# Side-chain preferences at an antibody interface with a molybdopterin synthase sulfur carrier

The binder covers a largely hydrophobic patch of β-sheet, edged by loops, a short helix and several charged side chains, on the molybdopterin synthase sulfur carrier subunit from Clostridia. It is an antibody Fv, numbered sequentially along each chain. Binder residues are labelled heavy or light, and all others belong to the target. The structures and effects described here are computed predictions, plausible but untested by experiment.

Target sequence: MQVKVKLLGILSFTYPAFSKFRYVEIEKGETVRDLQERLGLPVNEVHFISVNGKMVEEDYVLSDKDEVIFFPNVSGG

Starting design: VH: QVQLVQSGAEVKKPGASVKVSCKAFGYTFTNYFIHWVRQAPGQGLEWVGWIDANSGITNYAQKFQGRVTMTRDTSISTAYMELSRLRSDDTAVYYCARFDFRKLAADIWGQGTMVTVSS VL: DIQMTQSPSSVSASVGDRVTIACRASESIGSYLNWYQQRPGKAPQLLIYAASTLQSGVPSRFSGSGSGTDFTLTINSLQPEDFATYYCQQVFSLRSTFGGGTKLEIK

Structure prediction before any mutation:
Amino acid sequence: MQVKVKLLGILSFTYPAFSKFRYVEIEKGETVRDLQERLGLPVNEVHFISVNGKMVEEDYVLSDKDEVIFFPNVSGG
Amino acid sequence: QVQLVQSGAEVKKPGASVKVSCKAFGYTFTNYFIHWVRQAPGQGLEWVGWIDANSGITNYAQKFQGRVTMTRDTSISTAYMELSRLRSDDTAVYYCARFDFRKLAADIWGQGTMVTVSS
Amino acid sequence: DIQMTQSPSSVSASVGDRVTIACRASESIGSYLNWYQQRPGKAPQLLIYAASTLQSGVPSRFSGSGSGTDFTLTINSLQPEDFATYYCQQVFSLRSTFGGGTKLEIK
């Protein structure tokens, strides 16, 4: 099963491989939290996550062809 | 001061295009989205779309898909919205707004740019 | 797209009154809802985000409540400067939408 992953804002600077959508292999039953951990995205660097254009919680179970976007945790400004 | 300063009012004929600028001051431009929102005279707010100031990635409201282009120039901390094939019902004040990821909200707004489309 | 319905479309009230404004979403949006104030001739300003969190510098007489589909903005002890139009905005979807607005007129 595969999902498409993109990082936005400052995250695309830190992890440039995901500045555009990139396919990532997933296992059946894998959650957004599990995916975030495998990608090495620290909990404190991501604030919101969307799947297929709508916000989800980290325990969302991924499906084949999901489009996942990780939003940065901007601590200032 | 943190602020967004927009370009001046425009008067256009139907069929023309308009490009509105939005210059950011006092904050790191690339850390935020810029949302564009319009308001026809006497009407409510209408979301046009957003641009990620860092990557340039955009998302547009369906009704504007194919007519709107949002860009930015990070070297001068400026976002742009271009609307083509103008019609009289595109007459509105166009706002840019800084969208903070921690809030998922537009916390700083430009002063607005009046675009008038008349024959 | 997610429809946001505000009610009432307008309300008249006196200084010192308590005013409530409702916003309803066409589907559950969790707490991904913002409130903005727009004074006549001015740009909107953020009042409340995440349904109930006050933006910095917003007076404590403003409060927000609700989750899911039904949301309320409350102004306790209305002041003359609160004469404005108020908009809710859902940010649950990347294609955001605004409510139609509620115009608050001071008697």

In the starting design, which is the first lead, the heavy chain reaches from target Lys6 and Gly9 across Phe71 to the C-terminal tail. The light chain covers target Gly53 to Met55, and both chains touch Phe48.

## Light CDR3 and heavy CDR2

The predicted effect on affinity of heavy Asn31Gly, heavy Ser55Lys and light Leu94Ile is strongly detrimental. Light Leu94 rests against target Gly53 and Phe71 and shares a backbone hydrogen bond with Gly53, whereas the two original heavy residues only graze the target. The variant cannot be placed reliably, so its contacts offer no explanation, and no single mutation can be blamed.

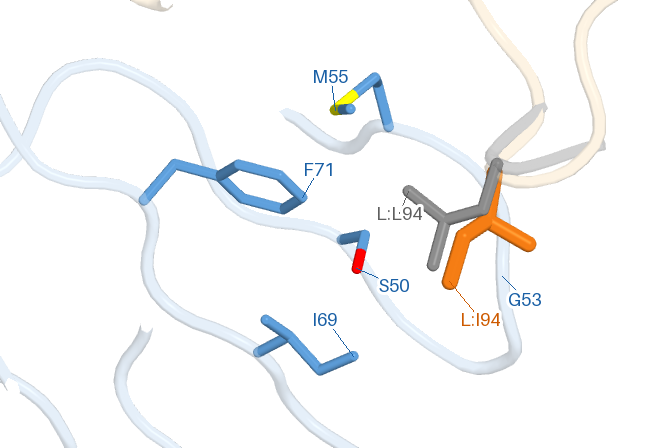
Light Leu94Ile is overlaid on the earlier pose near target Ser50, Gly53, Met55, Ile69 and Phe71, with the old side chain gray, the new one orange and target residues blue. Dashes in these pictures mark polar contacts in a single prediction; the text counts only contacts that most of the models share.

Assessing light Leu94Phe alone suggests much poorer binding to the target. Again no dependable bound arrangement emerges. Phenylalanine is hydrophobic like leucine, but larger and flatter, so the site beside target Gly53 and Phe71 probably selects for shape as well as nonpolar character.

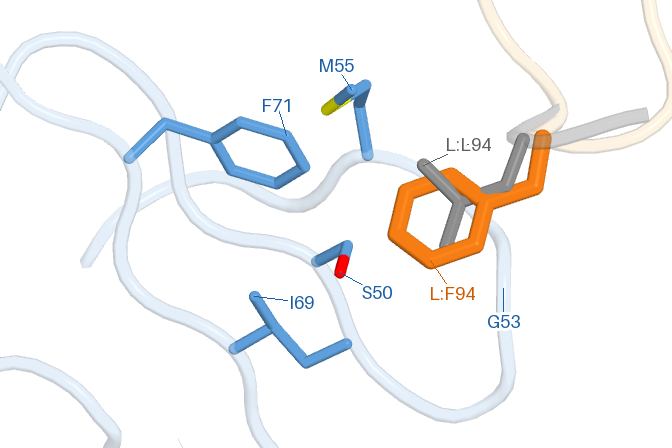
Light Leu94Phe is shown with target Ser50, Gly53, Met55, Ile69 and Phe71.

Following heavy Asn54Phe, the binder is predicted to bind the target more strongly. The asparagine touches target Gly9 and hydrogen-bonds to its backbone and to Ser12. The phenylalanine gives up those bonds and lies against Gly9, Ile10 and Phe13, while heavy Ile57 gains contact with target Leu8. Burying this nonpolar surface plausibly outweighs hydrogen bonds for which water competes. This variant becomes the current lead.

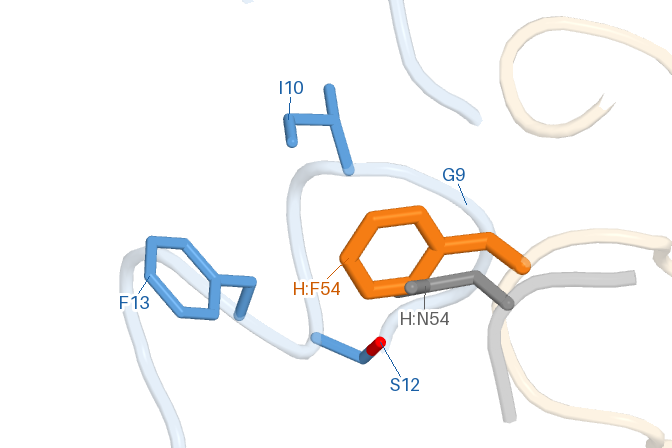
Heavy Asn54Phe is shown with target Gly9, Ile10, Ser12 and Phe13.

## The surface around target Phe48 and Met55

Looking at heavy Leu104Gly with light Phe92Tyr and light Ser93Asp, the predicted binding verdict is unfavorable. Heavy Leu104 covers target Phe48 and Met55, but glycine scarcely reaches Phe48. Light Tyr92 preserves the contacts with target Lys54 and Met55, and light Asp93 turns a marginal contact into a salt bridge with Lys54. Lost hydrophobic packing may outweigh that added charge pair, although the mutations are not separated.

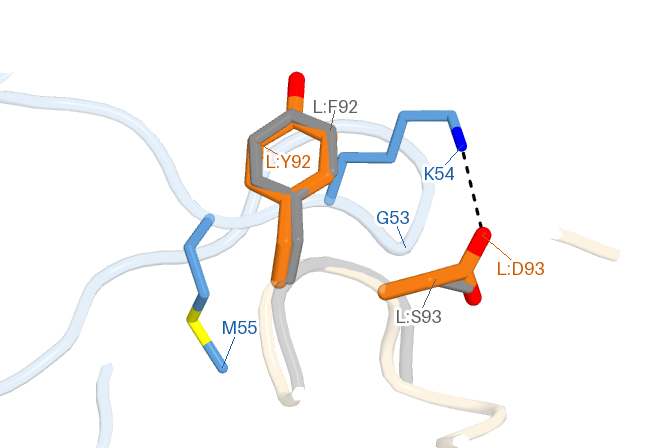
Light Phe92Tyr and light Ser93Asp are shown with target Gly53, Lys54 and Met55.

The expected effect on affinity of heavy Asp52Tyr, heavy Ser55Lys and light Tyr32Trp is severely detrimental. In the current lead, heavy Asp52 hydrogen-bonds to the target Gly9 backbone, and heavy Ser55 brushes Ser12. Light Tyr32 lies on target Phe48 and Met55 and hydrogen-bonds to Glu57. Bulkier replacements could disrupt both bonds, but without a reliable complex the cause remains open.

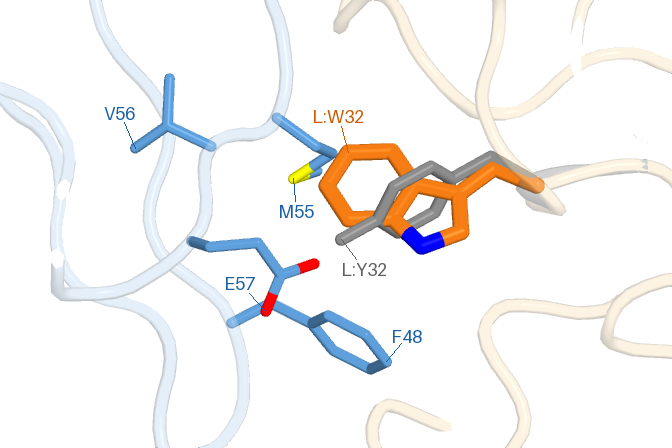
Light Tyr32Trp is overlaid on the earlier pose near target Phe48, Met55, Val56 and Glu57.

## The heavy-chain loops over the sheet and tail

Modelling heavy Phe33Thr, Phe101Leu and Arg102Ser together suggests better binding to the target. Heavy Thr33 loses the ring's contacts with target Leu8 and Phe71. Heavy Leu101 takes up both, retaining Pro72 but leaving Val74. Heavy Ser102 touches less of the target than arginine does, yet keeps Val74 and the hydrogen bond from its own backbone to His47. The leucine may compensate for the missing ring, but the gain belongs to the set, which is carried forward as the current lead.

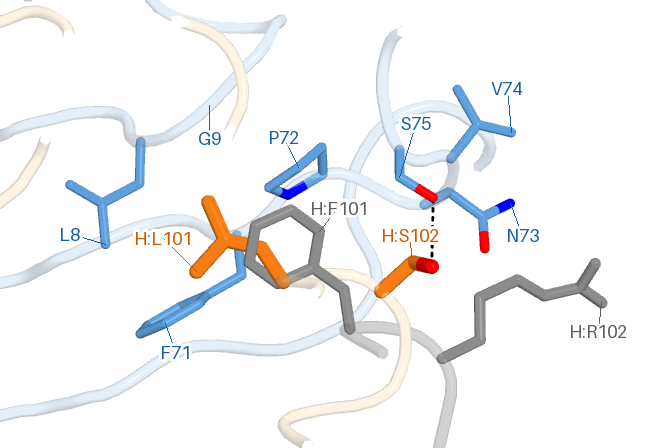
Heavy Arg102Ser and Phe101Leu are shown with target Leu8, Gly9 and Phe71 through Ser75.

Following heavy Thr28Leu, heavy Ser102Thr and light Phe92Asp, the binder is expected to bind far more weakly. Heavy position 28 stays at the fringe near target Gly77, and heavy Thr102 adds contacts with Asn73 and Ser75. Light Asp92 keeps the backbone bond to target Met55 and forms a salt bridge with Lys54, but loses the ring's packing against Met55. Uncovering that methionine is one plausible cost.

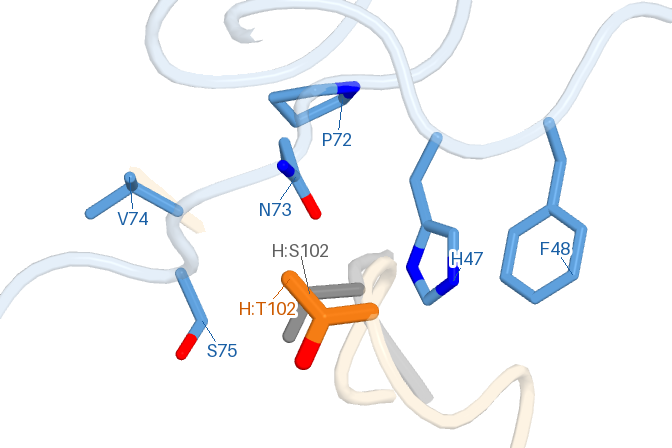
Heavy Ser102Thr is shown with target His47, Phe48 and Pro72 through Ser75.

For heavy Asn31Ser, Ser102Arg and Leu104Gly, the computed binding verdict is strongly unfavorable. In the current lead, heavy Asn31 touches target Ile10, heavy Ser102 meets His47 and Val74, and heavy Leu104 spans Phe48, Met55 and Phe71. The variant has no trustworthy placement to compare with these contacts. Both variants with glycine at heavy position 104 fare poorly, which suggests, without isolating the effect, that a side chain is useful there.

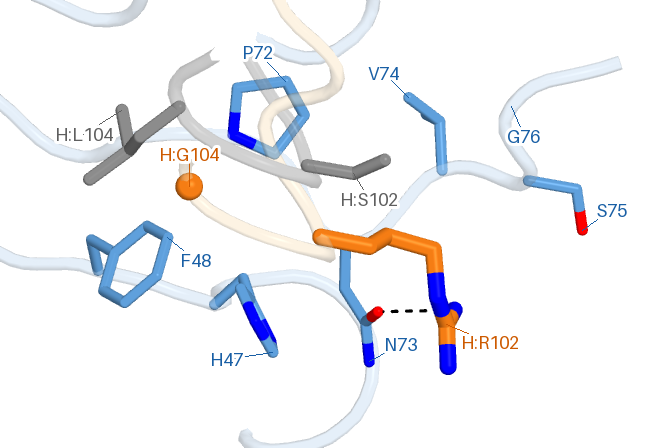
Heavy Ser102Arg and Leu104Gly are shown with target His47, Phe48 and Pro72 through Gly76.

The modelled effect on affinity of heavy Ile57Ser with heavy Ser102Arg is detrimental. Heavy Ser57 exchanges packing against target Lys6 and Phe21 for a hydrogen bond to Lys6. Heavy Arg102 adds packing against target His47 and a hydrogen bond to Asn73. Nearby, heavy Asp100 loses its bond to target Ser75, and heavy Leu101 leaves Leu8. These mixed changes do not clearly explain the decline.

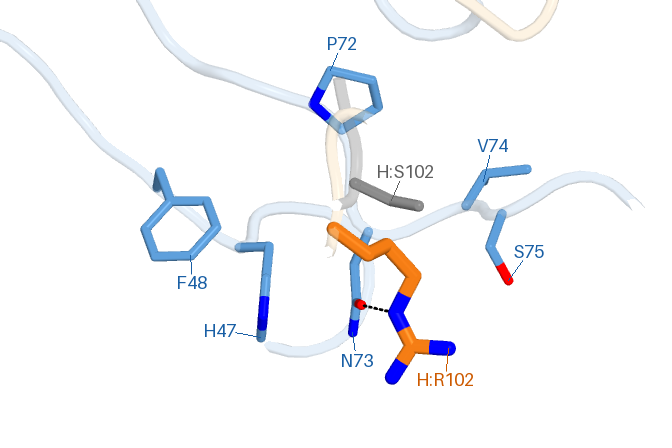
Heavy Ser102Arg is shown with target His47, Phe48 and Pro72 through Ser75.

Evaluating heavy Thr33Phe with heavy Ile57Ser predicts better binding to the target. The restored ring covers target Leu8 and Phe71, where threonine makes no lasting contact, and heavy Ser57 again trades packing for a bond to Lys6. The binder shifts: heavy Asp52 regains its bond to target Gly9, heavy Phe54 regains Gly9 and Ile10, and heavy Tyr32 releases Gly76. Aromatic coverage of the sheet probably contributes, although neither mutation is tested alone. Both pass into the current lead.

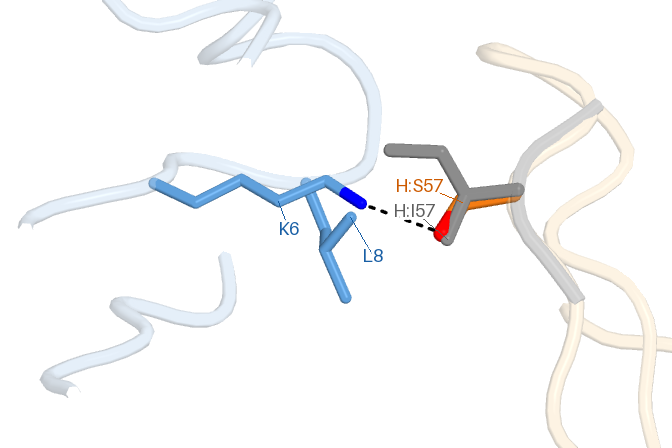
Heavy Ile57Ser is shown with target Lys6 and Leu8, with the old binder overlaid on the new pose.

## The hydrophobic face and its polar rim

Following heavy Ser102Arg, heavy Leu104Asn and light Leu94Phe, predicted binding is much weaker. Heavy Arg102 replaces the serine's now faint contacts with hydrogen bonds to target His47 and Val74, and light Phe94 adds Ile69 to the leucine's contacts. Heavy Asn104 loses target Met55 and sets a polar amide against Phe48. Either that amide or the ring, already unfavorable alone in the starting design, could be responsible. Additional contacts need not mean a better fit.

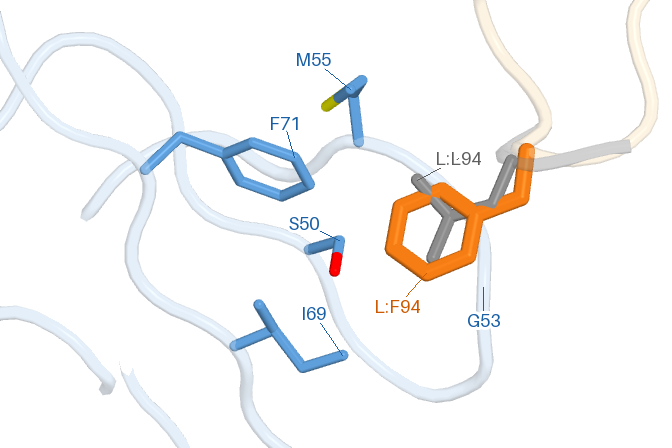
Light Leu94Phe is shown among target Ser50, Gly53, Met55, Ile69 and Phe71.

Looking at heavy Phe54Asp with light Phe92Leu, the modelled binding verdict is markedly unfavorable. Heavy Asp54 keeps target Gly9 and hydrogen-bonds to the Ile10 backbone, but no longer covers Ile10 and Phe13. Light Leu92 retains the ring's partners, target Lys54 and Met55. The heavy mutation is the likelier cause, given the earlier advantage of phenylalanine over another small polar residue there.

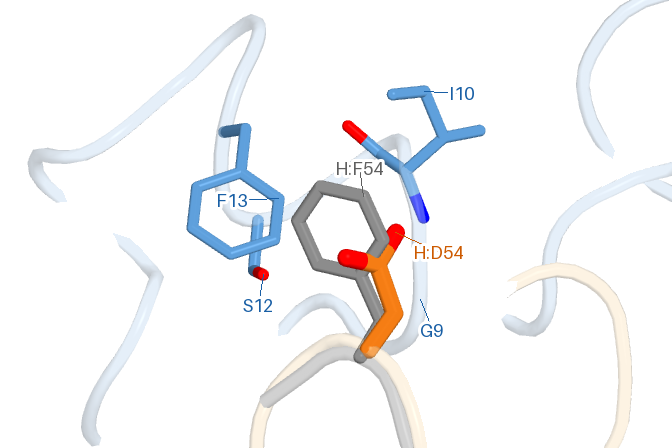
Heavy Phe54Asp is shown with target Gly9, Ile10, Ser12 and Phe13.

The computed effect on affinity of light Leu94Thr is strongly detrimental. Threonine keeps the contact and backbone bond with target Gly53 but loses Ser50 and Phe71, and a new bond from light Ser93 to Gly53 does not compensate. This single mutation implies that the leucine side chain itself matters, with threonine probably too short and polar to replace it.

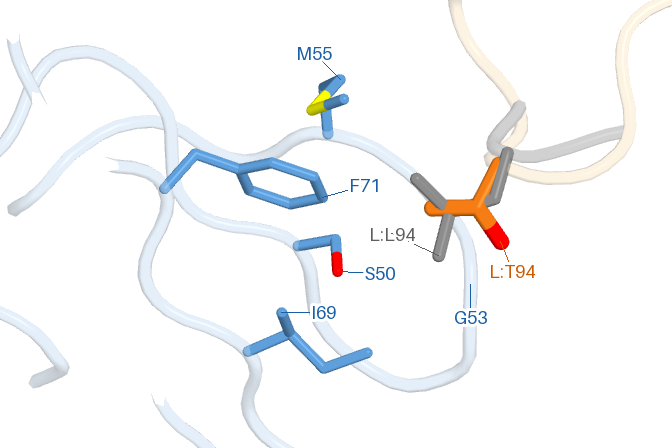
Light Leu94Thr is shown with target Ser50, Gly53, Met55, Ile69 and Phe71.

Modelling heavy Ser102Asp suggests essentially unchanged binding to the target. Serine only skims target His47, Phe48 and Val74, whereas aspartate touches and hydrogen-bonds to both His47 and Val74. The cost of stripping water from the carboxylate may cancel what those bonds provide. The current lead keeps its serine.

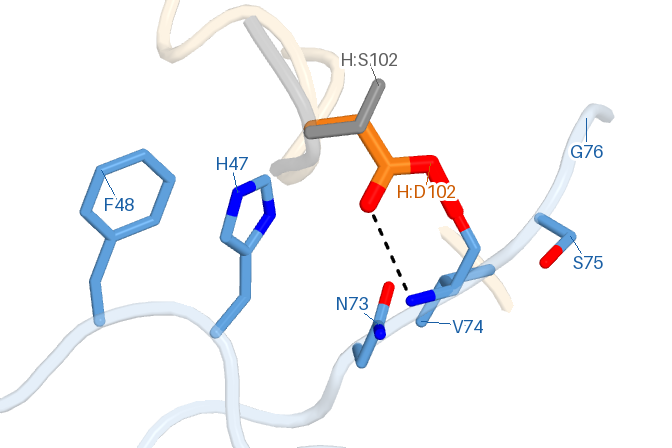
Heavy Ser102Asp is shown with target His47, Phe48 and Asn73 through Gly76.

Following heavy Leu104Tyr, the binder is predicted to bind about as strongly as before. Tyrosine rests on target Phe48 and Met55 just as leucine does. This site appears to accept either an aliphatic or an aromatic group that covers both residues. The current lead is retained.

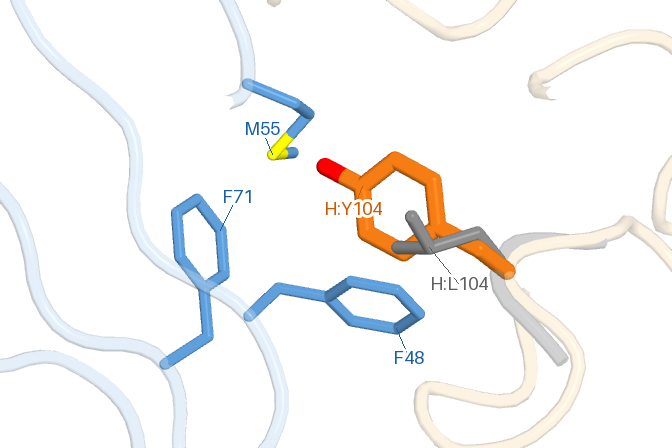
Heavy Leu104Tyr is shown with target Phe48, Met55 and Phe71.

For heavy Tyr32Arg, heavy Leu101His and light Glu27Leu, the expected binding verdict is highly unfavorable. Heavy Tyr32 has no stable target contact in the current lead, but heavy Leu101 lies against Pro72 and Val74, and light Glu27 forms a salt bridge with Lys54. Histidine brings polarity to a nonpolar contact, and leucine cannot pair with lysine. Either could matter, but the variant's complex is too uncertain to tell.

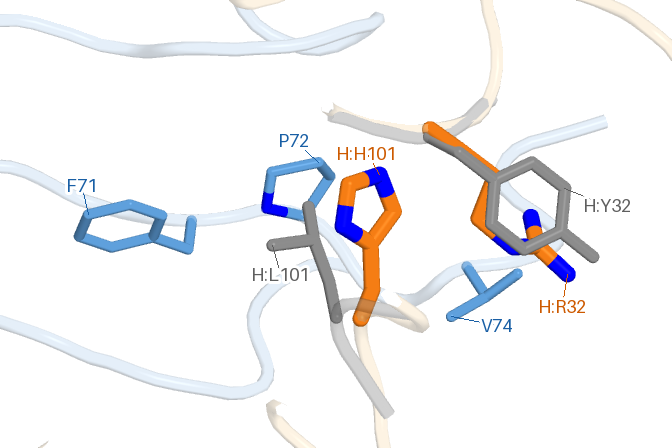
Heavy Leu101His and Tyr32Arg are overlaid on the earlier pose near target Phe71, Pro72 and Val74.

## The interface as a whole

The best design is the lead obtained with heavy Thr33Phe and Ile57Ser. It differs from the start by heavy Asn54Phe, Ile57Ser, Phe101Leu and Arg102Ser, with the light chain unchanged. Its interface is modelled with confidence, and its predicted binding is far better than that of the start.

Final design: VH: QVQLVQSGAEVKKPGASVKVSCKAFGYTFTNYFIHWVRQAPGQGLEWVGWIDAFSGSTNYAQKFQGRVTMTRDTSISTAYMELSRLRSDDTAVYYCARFDLSKLAADIWGQGTMVTVSS VL: DIQMTQSPSSVSASVGDRVTIACRASESIGSYLNWYQQRPGKAPQLLIYAASTLQSGVPSRFSGSGSGTDFTLTINSLQPEDFATYYCQQVFSLRSTFGGGTKLEIK

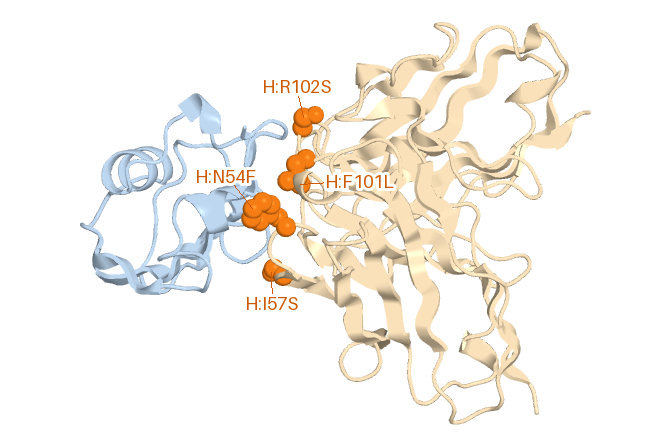
The whole final complex is shown with the target pale blue, the binder pale orange and the side chains that differ from the start as orange spheres.

The predictions favor well-fitted hydrophobic coverage of this target. The clearest evidence, from single mutations, supports phenylalanine at heavy 54 against target Ile10 and Phe13, and leucine at light 94 against Ser50, Gly53 and Phe71. Heavy 104 accepts leucine or tyrosine over target Phe48 and Met55. Combined mutations give more tentative support to phenylalanine at heavy 33 over target Leu8 and Phe71, leucine at heavy 101 by Pro72 and Val74, and a ring at light 92 on Lys54 and Met55.

Around this core, the favored design keeps polar links from heavy Asp52 to target Gly9, heavy Ser57 to Lys6 and light Glu27 to Lys54, along with backbone bonds from light CDR3 to Gly53 and Met55. Serine and aspartate serve about equally at heavy 102. The predictions argue against small polar residues at heavy 54, phenylalanine or threonine at light 94 and, less directly, glycine or asparagine at heavy 104 and arginine at heavy 102. They also discourage giving up core hydrophobic packing for an extra hydrogen bond or salt bridge.